Client: The target is the RNA-binding protein Hfq from Microvirga, with this sequence: MSAQSPATIQDVFLKHLRDNKLDVTMFLVNGIKLQGQVRQFVDFTVLLVQGSGTQVVYKHAISAINPAEPI

The starting nanobody is: QVQLVESGGGLVQAGGSLRLSCAASESLSVLANVGWFRQAPGPEREFVATIWFDDDTIYYRNSVKGRFTISRDNAKNTVYLQMNNMKPEDTAVYYCAAQDRSSSSKSLEYDYWGQGTQVTVSS

Predicted starting complex, target first:
């Protein structure tokens, strides 16, 4: 099993988001926006908590992850 | 239920500009967002840009950032894609798509699709 350099950098960033419980905006490759907190992540997936719901998002479907700004 | 109709496609020379319109059959308030997609010759449809109506969040594909601008006119139930400094690789059929507001927080798919408008960029 091989890990690519972008996945390693992404995992450092994801760890920071999870450990600090930051609210994030996640953009998918098809332009869909998800908002929540990173609960956990593993090799291929990110577990996003959105209010009381939880959603598994595949890392390859993620285009960008930004910390949320006040609206 | 909601119909989307694209217009404004056509032939443009490289470096030129074109504005696409996506007219919705209902108020934009029933939608969570509108996005633009394009399909060049081949099977792949690619994301271009989206606008989210609750907070006016806008997101672009990197290859069009700085050249394309998405905007809306609520009074006309219309979303626009202004395409500047166009390149031959922008040649495609352009589609608009939208998520229904009632399903947007749970869905990873678009609910409504237009029929598409052809954009051709010549050298």
């Amino acid at each position: 099993m091989s890990a690519q350099s972008p996945a390693t950098i992404q995992d450092v960033f994801l760890k920071h988001l999870r450990d600090n419980k930051l609210d994030v905006t996640m953009f998918l490759v098809n332009g869909i926006k998800l908002q929540g907190q990173v609960r956990q992540f593993v090799d291929f997936t990110v577990l996003l908590v959105q209010g009381s719901g939880t959603q598994v998002v595949y890392k390859h479907a993620i285009s960008a992850i930004n910390p949320a700004e006040p609206i | 239920q909601v119909q989307l109709v694209e217009s404004g496609g056509g032939l443009v020379q490289a470096g030129g500009s074109l504005r696409l319109s996506c007219a919705a059959s209902e108020s934009l308030s029933v939608l969570a967002n509108v996005g633009w997609f394009r399909q060049a010759p081949g099977p792949e449809r690619e994301f271009v840009a989206t606008i989210w109506f609750d907070d006016d969040t806008i997101y672009y594909r990197n290859s069009v950032k700085g050249r394309f601008t998405i905007s809306r006119d609520n009074a006309k139930n219309t979303v626009y894609l202004q395409m500047n400094n166009m390149k031959p690789e922008d040649t495609a059929v352009y589609y608009c798509a939208a998520q229904d507001r009632s399903s947007s927080s749970k869905s990873l798919e678009y609910d409504y699709w237009g029929q598409g408008t052809q954009v051709t960029v010549s050298s």

Consultant: Every structure and binding effect discussed here is computed, not measured.

Client: Numbering each chain sequentially, what does Asp55Tyr + Ser105Lys do to the nanobody?

Consultant: It is predicted to bind far worse, with no reliable pose. Binder Asp55, in CDR2, starts with a salt bridge to target Lys33, while Ser105, in CDR3, only grazes target Gln50. Tyrosine lacks the charge for that bridge, a plausible cost.

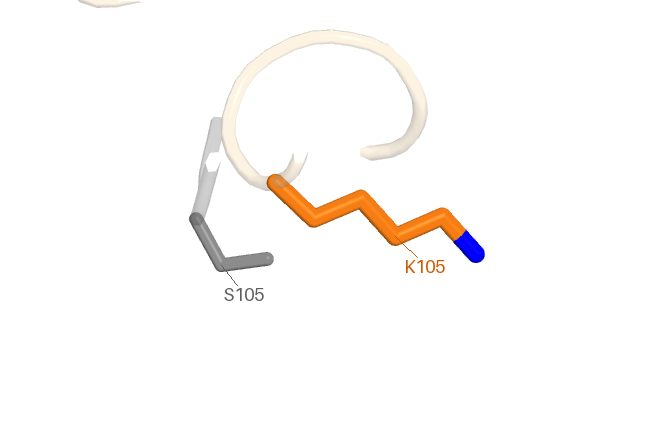
Ser105Lys on the earlier pose, with the old side chain gray, the new one orange, and no target residue (otherwise blue) near enough to draw. Only one of the repeated predictions is pictured each time, with dashes for its possible hydrogen bonds; a bond that most other predictions lack is treated as absent in the text.

Client: What about Trp52Pro + Asp55Pro + Tyr110Ala?

Consultant: That comes out far behind in the prediction, without a dependable pose. Binder Trp52, in CDR2, lies against target Ile32 and Lys33. Binder Tyr110, in CDR3, touches target Asn30 and Ile32 and hydrogen-bonds to the Asn30 backbone. Both rings and the salt bridge go together, and prolines may distort CDR2.

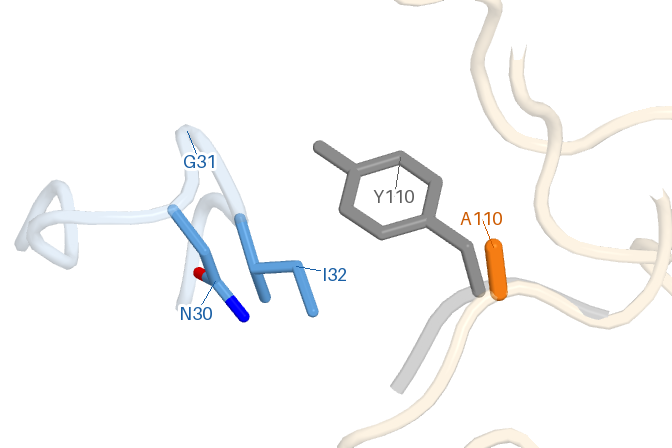
Tyr110Ala on the earlier pose, beside target Asn30, Gly31 and Ile32.

Client: And Trp52Met + Tyr110Gln?

Consultant: Predicted binding is much worse, and the placement is uncertain. Methionine remains hydrophobic and glutamine can hydrogen-bond, but these flexible chains probably cannot replace broad rings against target Ile32.

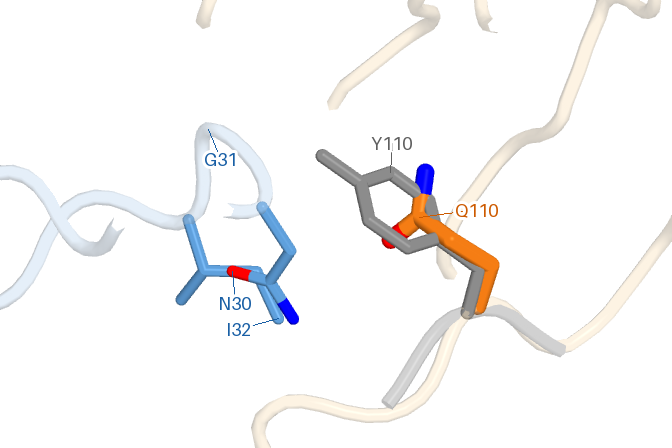
Tyr110Gln on the earlier pose, near target Asn30, Gly31 and Ile32.

Client: How does Thr57Arg + Leu108Asp fare?

Consultant: It falls far behind in the prediction, with no convincing complex. Binder Thr57, in CDR2, rests on target Phe27 and Lys33, so arginine might meet charge repulsion. Binder Leu108, in CDR3, contacts target Leu34 and Gln55, and its backbone hydrogen-bonds to target Asn30. Aspartate would put a charge against that hydrophobic leucine.

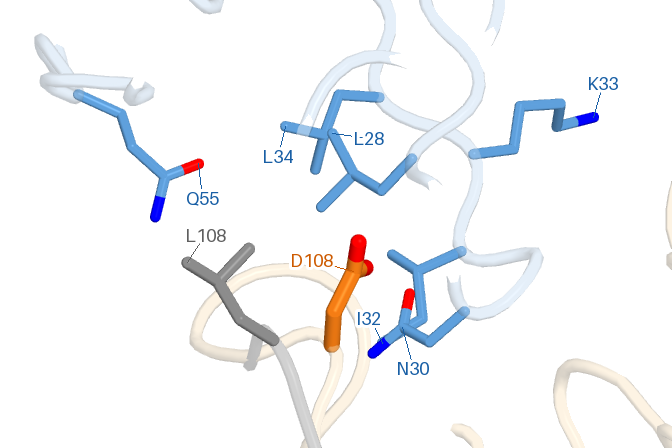
Leu108Asp on the earlier pose, among target residues including Leu28, Leu34 and Gln55.

Client: What happens with Ser107Asp + Tyr110Gln?

Consultant: The design is predicted to bind far worse and has no trustworthy pose. Binder Ser107, in CDR3, just brushes target Ile32. Adding charge near that nonpolar residue could hurt, as could losing the Tyr110 ring.

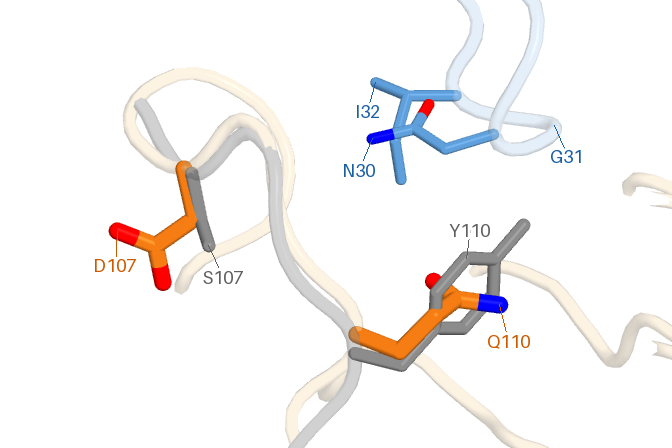
Ser107Asp + Tyr110Gln, with target Asn30, Gly31 and Ile32.

Client: And Ser107Asp + Leu108Ser + Tyr110Arg?

Consultant: It comes out behind in the prediction, again with an unresolved placement. The binder trades its leucine and tyrosine for polar side chains, which presumably suit target Ile32 and Leu34 poorly. Without a pose, I cannot explain why the drop is smaller than with Ser107Asp + Tyr110Gln.

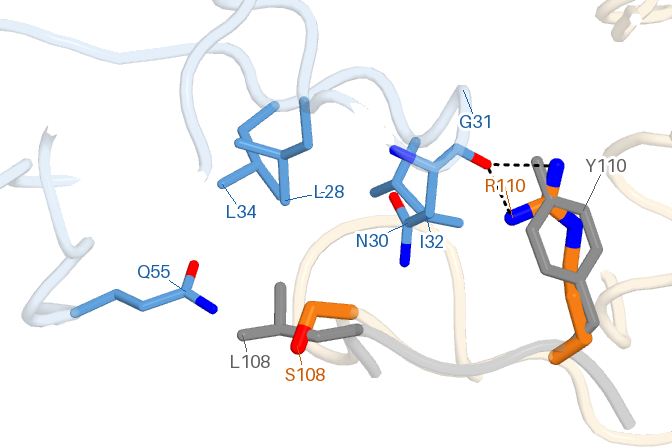
Leu108Ser + Tyr110Arg, with target residues including Asn30, Ile32 and Leu34.

Client: What does Gln99Trp + Ser105Gln give?

Consultant: A design predicted to bind worse. In the binder's CDR3, Trp99 sits against target Ile32 as Gln99 does, while Gln105 has no lasting contact. Binder Trp52 gains a hydrogen bond to the target Gly31 backbone, and binder Leu108 reaches target Leu28 and Ile32. Those gains leave the decline unexplained.

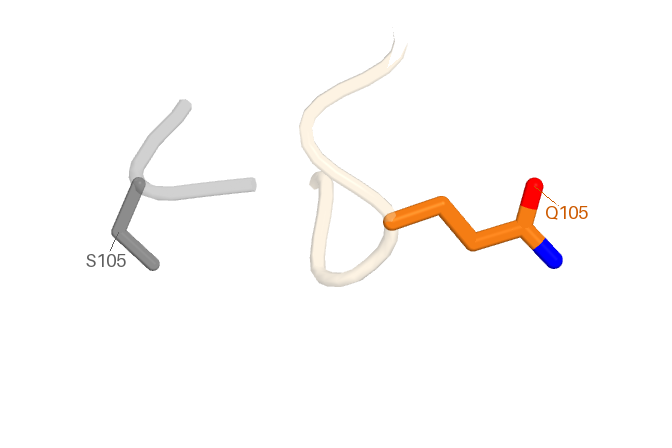
Ser105Gln, with the old binder laid onto the new pose and no target residue close enough to show.

Client: How about Ser107Asp + Glu109Phe + Tyr110Lys?

Consultant: That lands far behind in the prediction, lacking a reliable pose. Like Ser107, binder Glu109 in CDR3 only skims target Ile32. Phenylalanine might suit that neighbor, but any benefit is hidden, perhaps by lysine displacing the Tyr110 ring and its hydrogen bond.

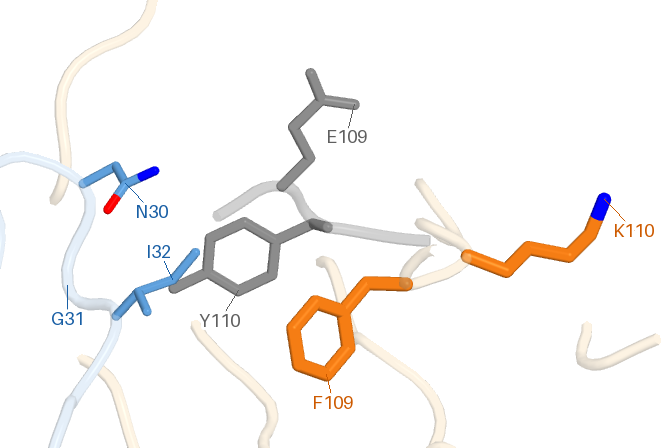
Glu109Phe + Tyr110Lys on the earlier pose, by target Asn30, Gly31 and Ile32.

Client: And Thr57Asp + Gln99Tyr?

Consultant: It is predicted to bind worse, with no clear placement. Aspartate could in principle pair with target Lys33, but it gives up the threonine methyl group near target Phe27. Tyrosine adds bulk by target Ile32. Both designs with a ring at binder position 99 fall behind, though neither isolates it.

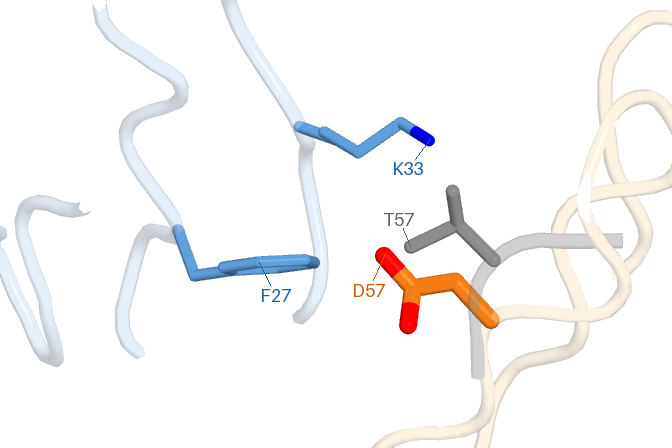
Thr57Asp, with target Phe27 and Lys33.

Client: What comes of Asp55Asn + Leu108Arg + Tyr110Phe?

Consultant: Much worse predicted binding, and no dependable complex. Asparagine drops the charge that pairs with target Lys33, and phenylalanine lacks the hydroxyl available to the target Asn30 backbone. Arginine also brings charge beside target Leu34, so the two conservative changes cannot be judged separately.

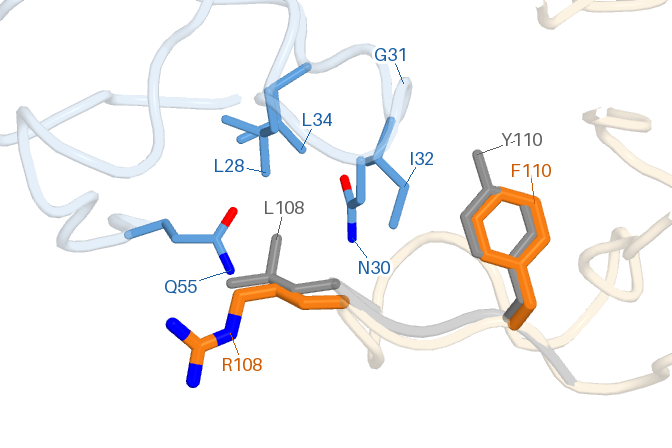
Leu108Arg + Tyr110Phe on the earlier pose, with target residues including Asn30, Ile32 and Leu34.

Client: What about Tyr59Ser + Leu108Ile?

Consultant: It comes out about level in the prediction, so the start remains the best design so far. Binder Tyr59, in CDR2, contacts target Phe27, Ser63 and Ala64 and hydrogen-bonds to Ser63; serine only grazes Phe27. Binder Ile108 keeps the backbone bond to target Asn30 and the contact with Leu34, exchanging Gln55 for Leu28. Binder Trp52 also bonds to the target Gly31 backbone. Either the tyrosine matters little or these gains offset its loss.

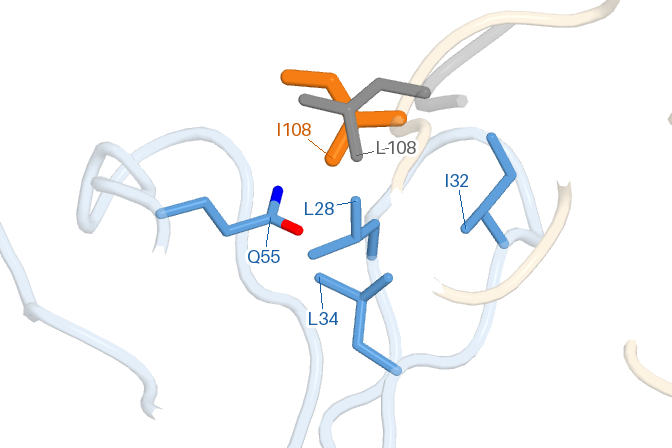
Leu108Ile, with target Leu28, Ile32, Leu34 and Gln55.

Client: And Gln99Arg + Leu108Ser + Tyr110Gly?

Consultant: This one is predicted to bind far worse, with no credible pose. Serine and glycine remove most of the binder's bulk against target Asn30, Ile32 and Leu34, and arginine adds charge beside Ile32. Lost hydrophobic cover is a likely cause.

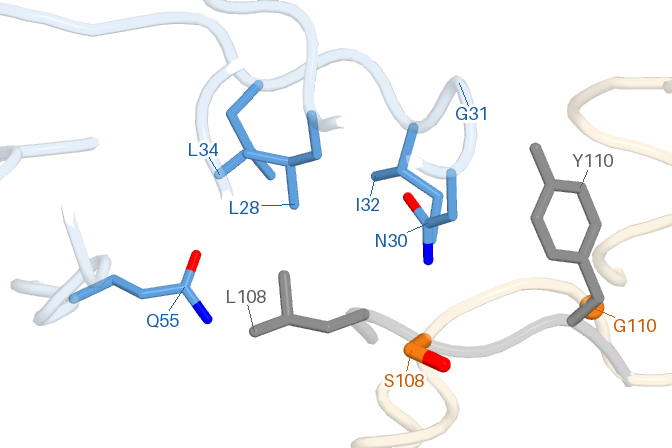
Leu108Ser + Tyr110Gly on the earlier pose, near target residues including Asn30, Ile32 and Leu34.

Client: How does Asp55Phe + Ser105Phe do?

Consultant: It ends up far behind in the prediction, its placement uncertain. Phenylalanine cannot keep the salt bridge to target Lys33, and a ring may crowd the spot where binder Ser105 grazes target Gln50. Every design replacing Asp55 does poorly, but always alongside other changes.

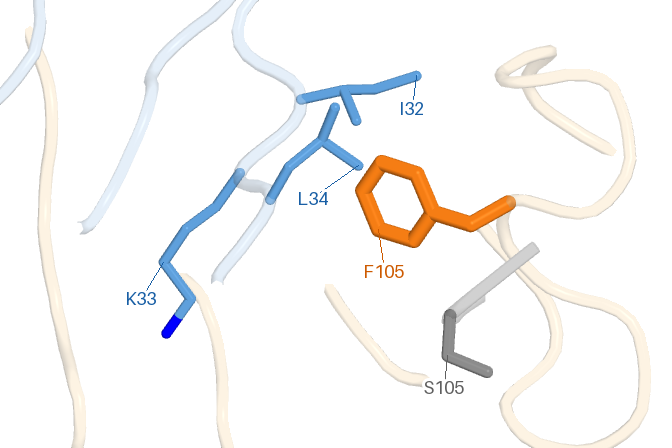
Ser105Phe on the earlier pose, with target Ile32, Lys33 and Leu34.

Client: What does Thr50Asn + Leu108Ile do?

Consultant: It comes out ahead in the prediction and becomes the best design so far, carrying both changes forward. Binder Thr50, in CDR2, simply rests on target Gly31; asparagine also hydrogen-bonds to its backbone, which glycine leaves accessible. Binder Ile108 again meets target Leu28 and Leu34, and Trp52 again bonds to target Gly31. Binder Lys106 now touches target Gln55 and bonds to the target Thr54 backbone. The Asn50 bond is a plausible contributor, but it is not isolated.

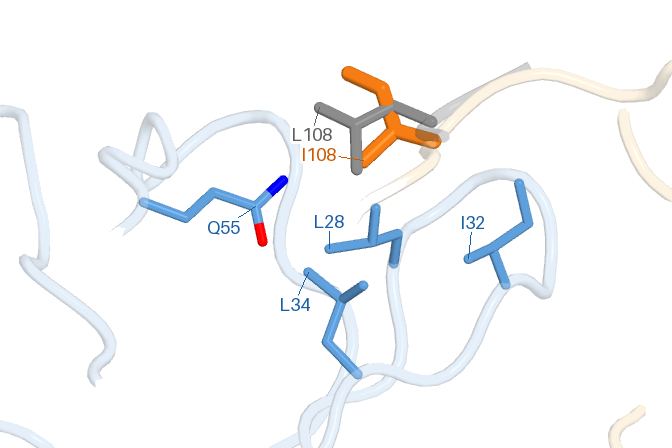
Leu108Ile, beside target Leu28, Ile32, Leu34 and Gln55.

Client: From there, what about Ile58Thr + Ser105Val + Lys106Leu?

Consultant: It is predicted to bind better still, and this is now the best design so far. In CDR3, Ser105 only brushes target Leu34 and Gln50, whereas Val105 sits against Gln35 and Gln50 and forms a backbone-to-backbone hydrogen bond with Gln35. Valine favors extended backbones, which may help it pair with that strand.

Binder Leu106 gives up the lysine's hydrogen bonds to target Thr54 and Gln55 but spreads over Leu48, Val49, Gln50, Gly53, Thr54 and Gln55, suggesting that this surface welcomes nonpolar cover. Position 58, in CDR2, has no lasting contact before or after. Binder Ile108 gains target Gln55 but loses its bond to Asn30, while binder Thr57 leaves target Phe27 and binder Tyr59 stops packing against target Ser63.

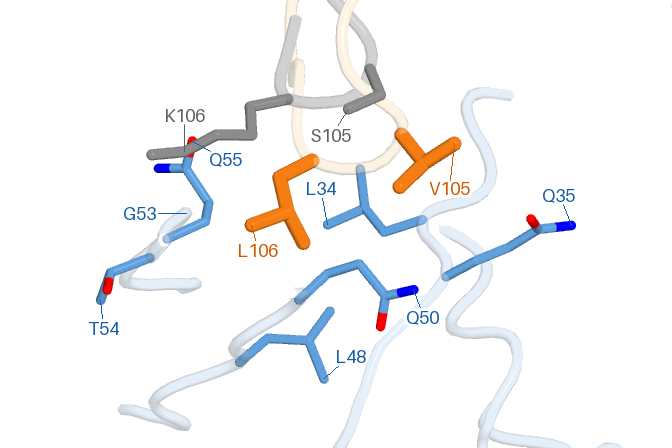
Ser105Val + Lys106Leu, with target residues including Gln35, Leu48, Gln50 and Gln55.

Client: And Asn50Asp + Ser107Gly on that design?

Consultant: Against the best design so far, it comes out far behind in the prediction, with no reliable pose. Unlike asparagine, aspartate's side chain cannot donate a hydrogen bond, and its charge may sit badly against target Gly31. Binder Ser107 only skims target Ile32 and Leu34, but glycine could loosen CDR3.

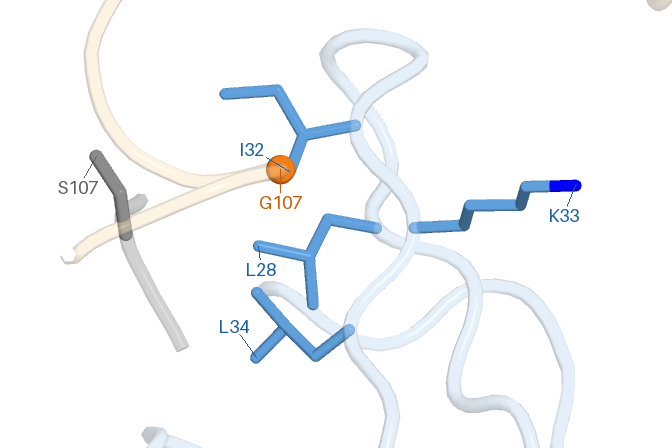
Ser107Gly on the earlier pose, near target Leu28, Ile32, Lys33 and Leu34.

Client: What about Tyr59Ile + Leu106Val?

Consultant: The design is predicted to bind much worse and has no convincing placement. Valine may be too short to cover the target surface around Leu48 and Gln55 as leucine does. Isoleucine also replaces the binder's ring against target Phe27, so either change could be responsible.

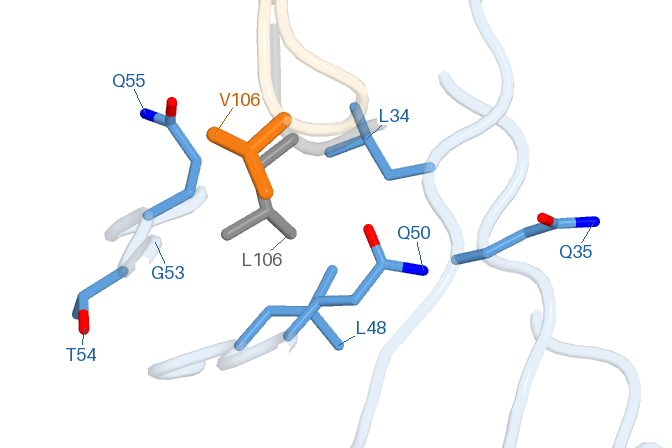
Leu106Val, among target residues including Leu48, Gln50, Thr54 and Gln55.

Client: And Val30Ser + Tyr59Asn?

Consultant: It comes out ahead in the prediction, and both changes are kept. Binder position 30, in CDR1, has no steady target contact as valine or serine. Binder Asn59 leaves target Phe27 and only grazes Gly31. The contacts do not explain the gain, although they suggest the Tyr59 ring is dispensable.

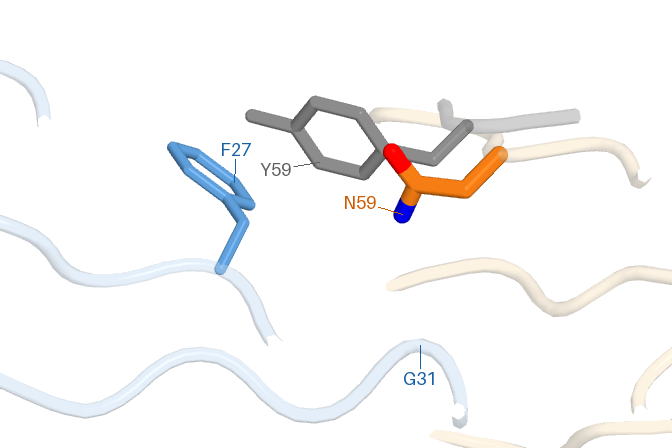
Tyr59Asn, with target Phe27 and Gly31.

Client: Which design is best overall?

Consultant: That one, with Val30Ser + Thr50Asn + Ile58Thr + Tyr59Asn + Ser105Val + Lys106Leu + Leu108Ile. It is predicted to bind far better than the start, with moderate confidence in the interface. Its sequence is: QVQLVESGGGLVQAGGSLRLSCAASESLSSLANVGWFRQAPGPEREFVANIWFDDDTTNYRNSVKGRFTISRDNAKNTVYLQMNNMKPEDTAVYYCAAQDRSSSVLSIEYDYWGQGTQVTVSS

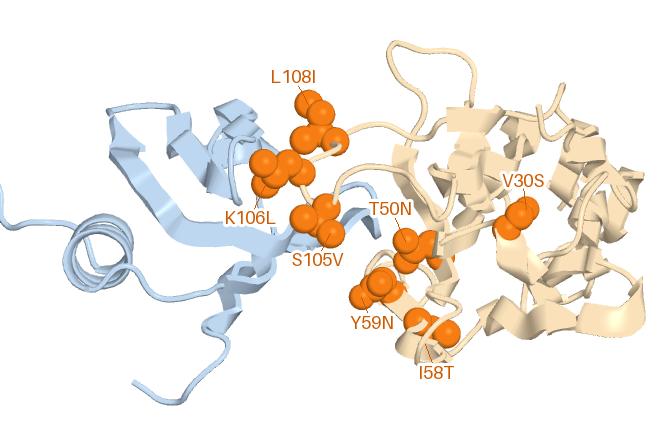
The final complex, with the target pale blue, the binder pale orange and the side chains that differ from the start as orange spheres.

Client: So what does this target want from a binder?

Consultant: The predictions favor aromatic cover and backbone hydrogen bonds around the target's Asn30 loop and the strand after it. Binder framework residues Phe37 and Phe47 rest on target Asn30. Binder Asn50 and Trp52 bond to the target Gly31 backbone, and Tyr110 to that of Asn30, while Trp52, Gln99 and Tyr110 lie against target Ile32.

Across the neighboring strands, they favor aliphatic side chains in CDR3: valine at 105 by target Gln35, leucine at 106 over the Leu48 to Gln55 surface, and isoleucine at 108 against Leu28 and Leu34. A small polar residue is tolerated at binder position 59.

They disfavor replacing binder Trp52 or Tyr110, putting charged or small polar residues at 108, introducing aspartate at 50 or 107, and shortening Leu106. Keeping binder Asp55 is prudent, although its salt bridge is not among the final contacts. Since every design combines changes, each of these preferences remains an inference.